Client: An arginine follows three acidic residues in a loop of my target, the copper chaperone CopZ from a Clostridiaceae bacterium. What suits that site?

Target: MSGQNIAFNVEGMSCEHCVNAIKAALTKLNGVYDVIVDLNSKRVAVEYDEERVSADILRETIEDAGYKVR

Starting antibody Fv: VH: QVQLVESGGGVVRPGRSLRLSCAASGFTFSDFAMNWVRQAPGKGLEWVAYISKDGSIKYYRDSVKGRFTISRDDSKNTLYLQMNSLRTEDTAVYYCARFPLVVQYGRGTEVEGPVWGLGTTVTVSS VL: DIVMTQSPLSLSVTPGEPASISCRSSQSLLQQSGNNDLDWYLQKPGHSPQLLIYLASKRASGVPDRFSGSGSGTEYTLKISRVEAEDVGVYYCMQTGIKRRTFGQGTKLEIK

Co-folded model of the target and the binder:
């Protein structure tokens, strides 16, 4: 057991390219352990180290990749 | 002024219990994960336990797992260590510690230095 | 757990001379970001530990520039370019790669 878990509701995800783009952007962040993107539920789940990256940065990273977080 | 103050140490016989407290002031306690570190007389530093910001994640060194419980009460800015079934090898000065924090925010990085208390002494002796 | 091994465990230095302390980890402390999760502390006699170096090489606030840290992966070094009397104490490396922190055994620095 290693990190905090958070999930985001993300609009605009429609394809595997979206999945890969979001995963790539989030895994570059220091302290992100795992990213699971579910196209069906439009959710992005992130396991991360709260002492290295904030939840705000996770949300901002998804938004900077071009997707709206609800 | 940033400060951590431990209390609750004492002399007890093996098998007994103690509860350590650590009062935090001068910083937003709820923004930080917290740790207990101990140091036996004449020995090195030894990490004991970790608790996350919201208290949902806890880790213990193997030698205390099942006997010690770390907890926090953010409304009182206080960290706790409940120590049950104490053994002679638990004899040490116990420090409350906030470790260094390096967090990515937006385009920058926030760096917060560590905070250590002065320690409280626990002696377990038959 | 990640085992941290320091050497030497004791060091006697003439004032003004350099000192070097090494620390080896049983697992890599190198993050994908390029950061190394290794801190150095000094515990002066009768005091709580004070941070010298974080992320293997970054000097903490107020720490003189005669202290420097280097290394990557599993091997790390703390150097003091010119030892002063106030540098006496026990030096510890601490890995921060996982929340279950571990310290090296400590290196006692004394003045000759």
């Amino acid at each position: 057991m290693s990190g905090q878990n958070i999930a985001f509701n993300v609009e605009g995800m429609s394809c595997e390219h979206c999945v890969n783009a979001i995963k790539a952007a989030l895994t570059k962040l220091n302290g992100v352990y795992d990213v699971i993107v579910d196209l069906n539920s439009k959710r992005v789940a992130v396991e991360y180290d709260e002492e290295r990256v904030s939840a705000d940065i996770l949300r901002e990273t998804i938004e900077d990749a071009g997707y709206k977080v609800r | 002024q940033v400060q951590l103050v431990e209390s609750g140490g004492g002399v007890v016989r093996p098998g007994r219990s103690l509860r350590l407290s650590c009062a935090a002031s001068g910083f937003t306690f709820s923004d930080f994960a917290m740790n207990w570190v101990r140091q036996a007389p004449g020995k090195g530093l030894e990490w004991v336990a970790y608790i996350s910001k919201d208290g949902s994640i806890k880790y213990y060194r193997d030698s205390v797992k099942g006997r010690f419980t770390i907890s926090r009460d953010d409304s009182k800015n206080t960290l706790y260590l409940q120590m049950n079934s104490l053994r002679t090898e638990d004899t040490a000065v116990y420090y409350c510690a906030r470790f260094p924090l390096v967090v990515q925010y937006g385009r920058g990085t926030e760096v917060e230095g560590p905070v250590w208390g002065l320690g409280t002494t626990v002696t377990v002796s038959s | 757990d990640i085992v941290m091994t320091q050497s030497p465990l004791s060091l006697s230095v003439t004032p003004g001379e350099p000192a070097s302390i090494s620390c080896r980890s049983s697992q890599s402390l190198l993050q994908q970001s390029g950061n190394n999760d290794l801190d150095w502390y000094l515990q002066k006699p009768g005091h709580s530990p004070q941070l010298l170096i974080y992320l293997a090489s970054k000097r903490a606030s107020g720490v003189p520039d005669r202290f420097s840290g280097s290394g990557s992966g599993t091997e790390y070094t703390l150097k003091i370019s010119r030892v002063e009397a106030e540098d006496v104490g026990v030096y510890y490396c601490m890995q921060t790669g996982i929340k279950r922190r571990t310290f090296g055994q400590g290196t006692k620095l004394e003045i000759k």

Consultant: Every structure and outcome here comes from prediction, with no assay behind it. That arginine, Arg52, starts in a salt bridge with VL Asp37. Numbering is sequential along each chain, and residues without VH or VL belong to CopZ.

Client: What about VH Gln104 to Ser? Its backbone hydrogen-bonds to that of Arg52.

Consultant: Predicted affinity is lower than the start's, with no reliable pose. Serine could make the same backbone bond, so that contact doesn't explain the loss.

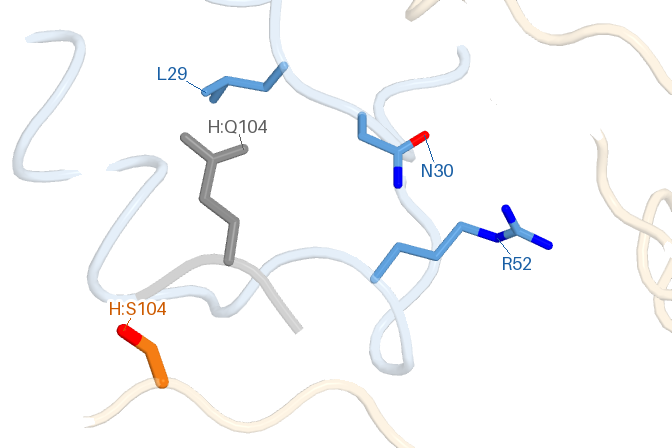
VH Gln104 to Ser overlaid on the earlier pose near Asn30 and Arg52, with the old side chain gray, the new orange and target residues blue. Dashes in these pictures mark polar contacts in a single prediction; some don't hold up in repeat predictions, and the text doesn't count them.

Client: And VH Leu101 to Lys, where CDR-H3 rests against Glu51?

Consultant: It is predicted to be deleterious. The pose is uncertain, but leucine's packing may matter more than an opposite charge.

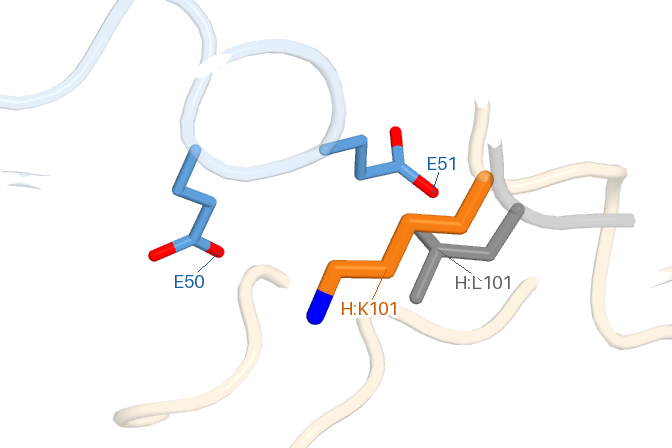
VH Leu101 to Lys beside Glu50 and Glu51.

Client: Take VH Val103 to Asn with VL Gln31 to Asp. The valine contacts Glu51, Arg52 and Val53; the glutamine grazes Asn30 and Arg52.

Consultant: The pair is predicted to destabilize the complex. Lost nonpolar packing could contribute, though no dependable structure shows it.

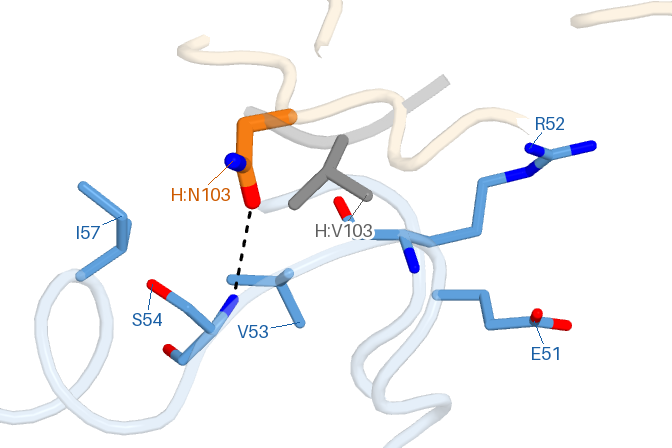
VH Val103 to Asn near Glu51, Arg52 and Val53.

Client: How about VH Ile57 to Arg, VH Leu101 to Gln, VL Gln31 to Gly and VL Lys99 to Arg? The isoleucine meets Gly3 and Gln4, and the lysine pairs with Asp49 and Glu51.

Consultant: Predicted affinity falls, and placement is unclear. Arginine preserves the lysine's charge, but blame cannot be assigned among four mutations.

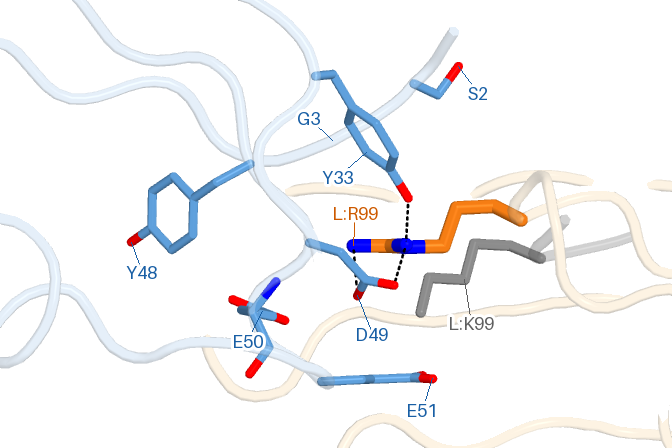
VL Lys99 to Arg near Asp49 and Glu51.

Client: Consider VH Ala33 to Lys, VH Tyr50 to Arg, VL Ser33 to Tyr and VL Asn35 to His. The VH pair sits by Glu51; the serine hydrogen-bonds to Asn30, which the asparagine brushes.

Consultant: This variant is predicted to be deleterious. Without a trustworthy pose, crowding by larger side chains is only a guess.

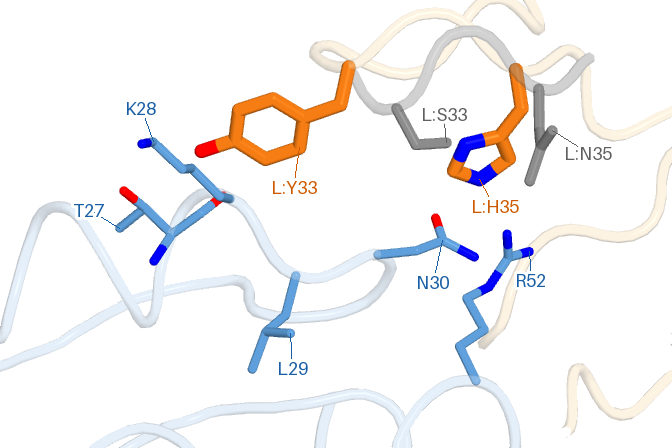
VL Ser33 to Tyr and VL Asn35 to His, overlaid on the earlier pose near Lys28 and Asn30.

Client: What of VH Ile57 to Arg, VH Tyr59 to Gly, VH Gln104 to His and VL Lys99 to Phe? The tyrosine hydrogen-bonds to Ser2's backbone.

Consultant: Together they are predicted to destabilize the complex. The new contacts are unresolved, but phenylalanine cannot replace lysine's salt bridges.

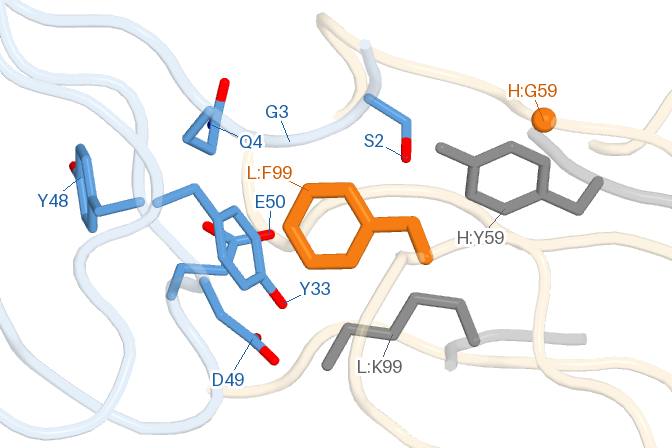
VL Lys99 to Phe and VH Tyr59 to Gly near Ser2 and Asp49.

Client: And VH Ser52 to Gln, VH Tyr59 to Lys, VL Asp37 to Leu and VL Gly97 to Tyr? The serine skims Gln4 and Glu50; the glycine skims Arg52, the aspartate's partner.

Consultant: Predicted affinity is lower, so the start remains the best design so far. No firm pose emerges; losing the acid beside Arg52 may contribute.

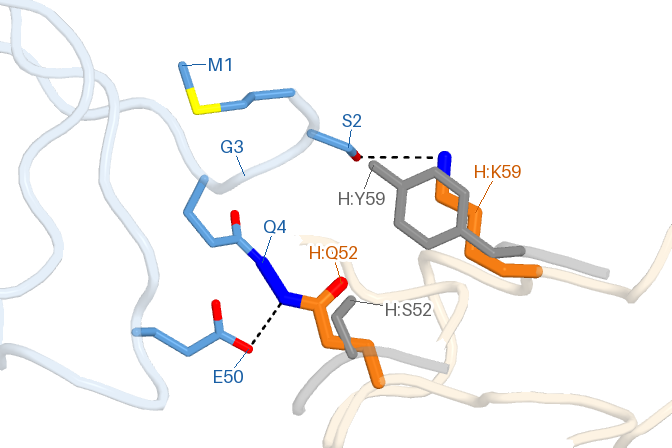
VH Ser52 to Gln and VH Tyr59 to Lys near Ser2, Gln4 and Glu50.

Client: Take VH Ser52 to Lys, VH Gly106 to Leu, VH Thr109 to Leu and VL Asp37 to Glu. The glycine just reaches Ile57 and Glu60 of CopZ; the threonine has no steady contact.

Consultant: These are predicted to stabilize the complex, and all carry forward. In a shifted pose, VH Lys52 forms a salt bridge with Glu50, VH Leu106 meets Glu60, VH Leu109 meets Asn30, and VL Glu37 keeps the Arg52 bridge. Added charge pairing and packing probably outweigh contacts lost by VH Ala33 and VH Lys53.

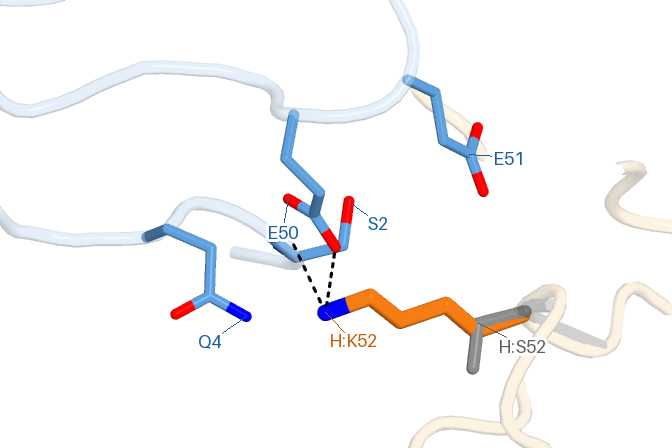
VH Ser52 to Lys near Glu50, with the old binder overlaid on the new pose.

Client: From there, what about VH Tyr59 to Thr, VH Leu101 to Tyr, VH Val102 to Trp and VL Lys99 to Asn? The tyrosine now grazes Ser2, and the valine Asn30 and Arg52; the others still engage Glu51.

Consultant: Predicted affinity is far lower, with no settled pose. Lost bridges to Asp49 and Glu51, or aromatic bulk in CDR-H3, could be responsible.

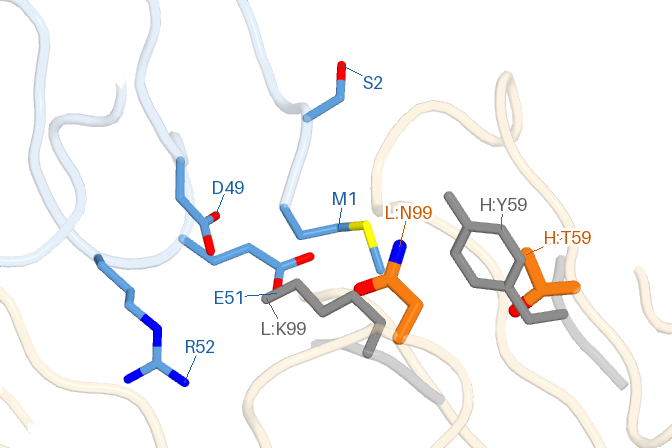
VL Lys99 to Asn and VH Tyr59 to Thr near Ser2, Asp49 and Glu51.

Client: And VL Glu37 to Asp alone, restoring Arg52's original partner?

Consultant: That is predicted to be strongly deleterious. The geometry is uncertain, but this design may need glutamate's extra reach.

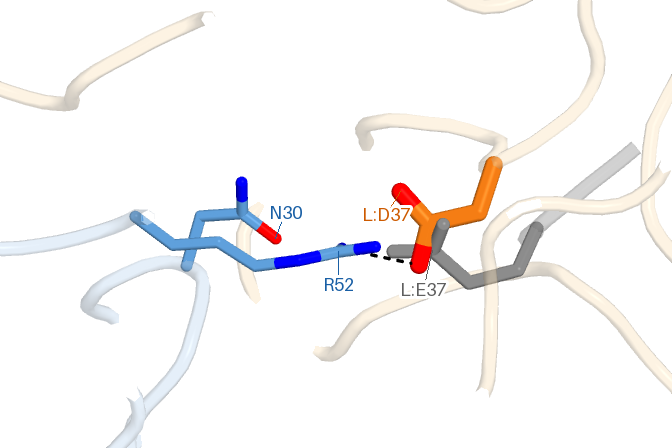
VL Glu37 to Asp near Asn30 and Arg52.

Client: What does VL Gln32 to Leu do? This CDR-L1 glutamine hydrogen-bonds to Tyr33's backbone.

Consultant: It is predicted to be neutral and isn't kept. Leucine lies against Thr27, while VL Gln31 gains hydrogen bonds to Asn30 and Gly31, perhaps offsetting the lost one.

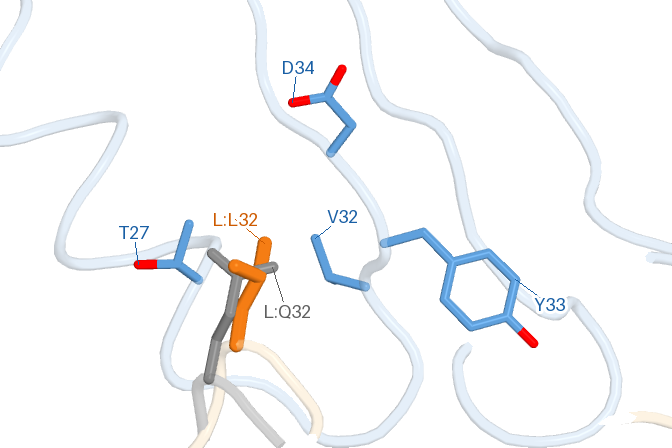
VL Gln32 to Leu near Thr27 and Tyr33.

Client: How about VH Ile57 to Leu with VL Ser33 to Thr? They currently touch Ser2 and Lys28, respectively.

Consultant: Predicted affinity drops sharply, and no credible pose explains why. Even conservative mutations alter branching, which one of these positions may not tolerate.

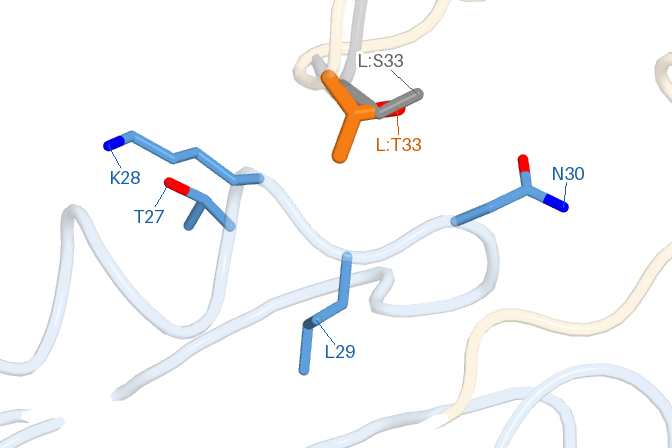
VL Ser33 to Thr overlaid on the earlier pose near Thr27 and Lys28.

Client: Suppose VL Gln32 to Leu comes with VL Gly97 to Arg, where the glycine now lacks a steady contact?

Consultant: The pair is predicted to be beneficial, giving the best design so far. Both side chains pack against Tyr33, and the leucine also against Thr27. Since leucine alone is neutral, arginine appears to make the difference, perhaps by helping enclose the ring.

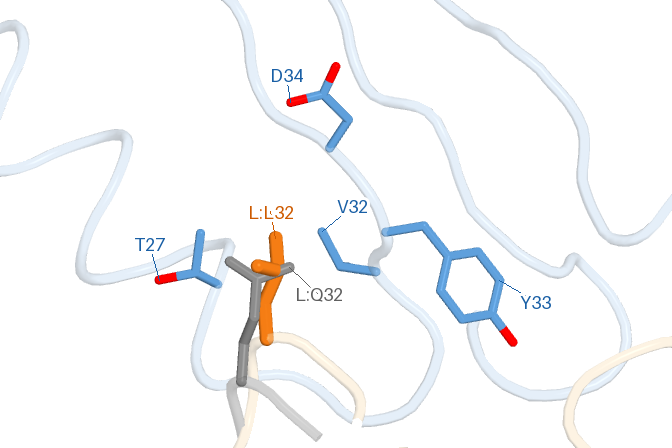
VL Gln32 to Leu beside Thr27, Tyr33 and Asp34.

Client: And VH Gln104 to Val with VL Thr96 to Ser? The glutamine contacts Leu29, Asn30 and Val53 and hydrogen-bonds to Asn30's backbone. Both residues bond to Arg52 through their backbones.

Consultant: They are predicted to destabilize the complex greatly. Valine keeps the packing and Arg52 bond but loses the Asn30 bond, serine scarcely reaches Arg52, and VH Leu106 leaves Glu60. Either lost hydrogen bond could matter.

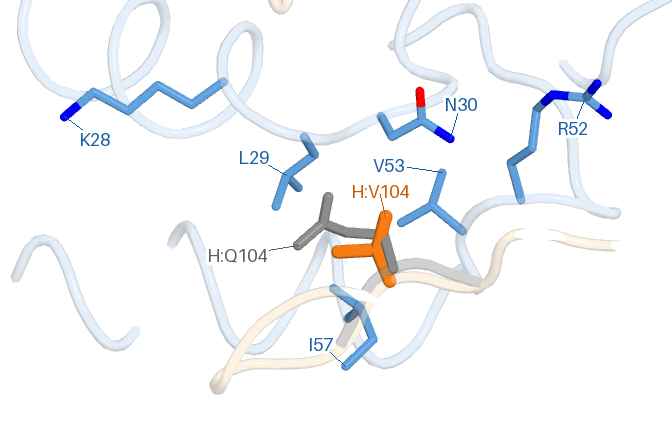
VH Gln104 to Val among Leu29, Asn30, Arg52 and Val53.

Client: What about VL Glu37 to Asp in this background? The glutamate lies against Arg52 and pairs with its charge.

Consultant: Predicted affinity is higher, and the mutation is kept. Aspartate holds the bridge and adds a hydrogen bond to Tyr33. VL Thr96 gains another bond to Arg52, and VL Lys99 no longer sits near that like charge. Presumably VL Leu32 and VL Arg97 reshape the surroundings so the shorter acid now fits.

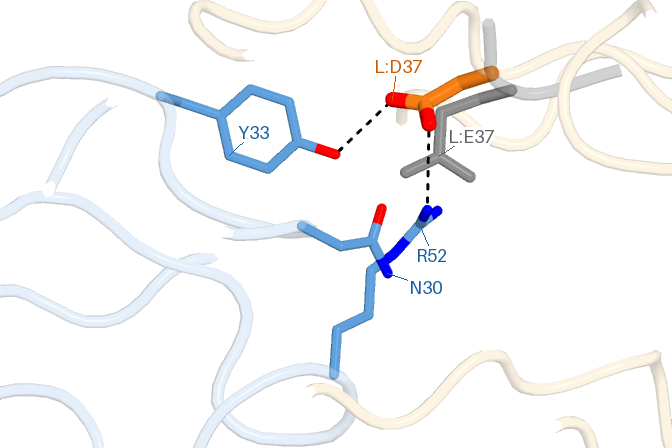
VL Glu37 to Asp near Tyr33 and Arg52.

Client: Consider VH Tyr50 to Arg, VH Tyr59 to Ile, VL Ser33 to Gln and VL Arg97 to Tyr. The first three hydrogen-bond to Glu51, Met1 and Thr27, respectively; the arginine leans on Tyr33.

Consultant: This variant is predicted to be highly deleterious, with no convincing pose. Removing both tyrosines' hydrogen bonds is one possible cause.

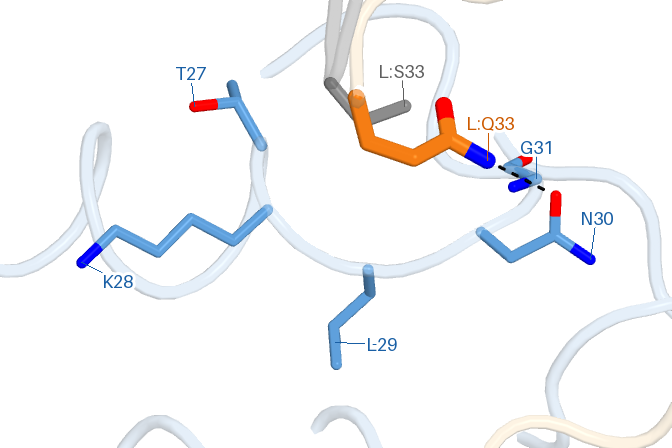
VL Ser33 to Gln near Thr27 and Lys28.

Client: And VL Leu32 to Ile with VL Thr96 to Arg? The leucine covers Thr27, Tyr33 and Asp34, while the threonine bonds to Arg52.

Consultant: Predicted affinity is much lower. Isoleucine contacts Glu50 instead, arginine finds no steady partner, and VL contacts with Tyr33 fall away. A bulky positive residue beside Arg52 may displace the target, though neither mutation is isolated.

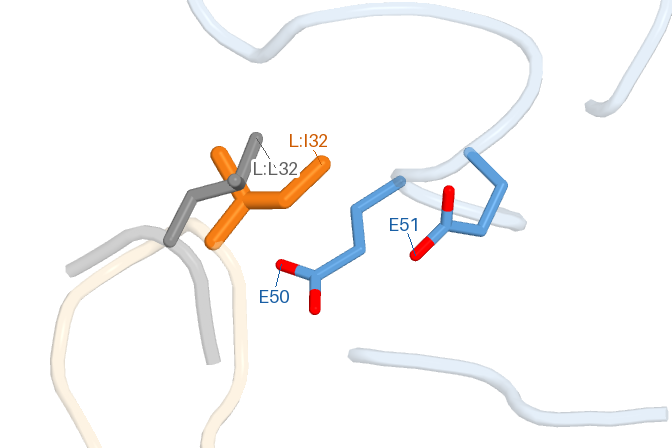
VL Leu32 to Ile near Glu50 and Glu51, with the old binder overlaid on the new pose.

Client: Which design ranks highest overall?

Consultant: The one carrying VH Ser52 to Lys, VH Gly106 to Leu, VH Thr109 to Leu, VL Gln32 to Leu and VL Gly97 to Arg, with VL Asp37 restored. Its predicted affinity is far above the start's, and its interface is confidently modelled.

Its sequence: VH: QVQLVESGGGVVRPGRSLRLSCAASGFTFSDFAMNWVRQAPGKGLEWVAYIKKDGSIKYYRDSVKGRFTISRDDSKNTLYLQMNSLRTEDTAVYYCARFPLVVQYLRGLEVEGPVWGLGTTVTVSS VL: DIVMTQSPLSLSVTPGEPASISCRSSQSLLQLSGNNDLDWYLQKPGHSPQLLIYLASKRASGVPDRFSGSGSGTEYTLKISRVEAEDVGVYYCMQTRIKRRTFGQGTKLEIK

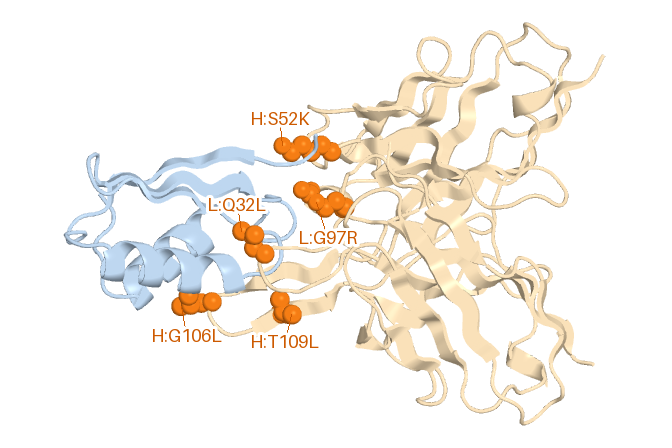
The final complex, with CopZ pale blue, the binder pale orange and side chains differing from the start as orange spheres.

Client: So what does CopZ want from a binder?

Consultant: The predictions favor matching the charged loop: lysines at VH 52 and VL 99 for Asp49, Glu50 and Glu51, and VL Thr96 plus an acid at VL 37 for Arg52. That acid's preferred length depends on its neighbors.

They also favor packing from VL Leu32 and VL Arg97 on Tyr33, VH Leu101 on Glu51 and VH Leu106 on Glu60, with hydrogen bonds from VH Gln104, VH Tyr50, VH Tyr59 and a small VL Ser33. They disfavor serine at VH 104 and lysine at VH 101. Combined mutations suggest, less firmly, avoiding bulk at VL 33, a positive charge at VL 96 and loss of the charge at VL 99.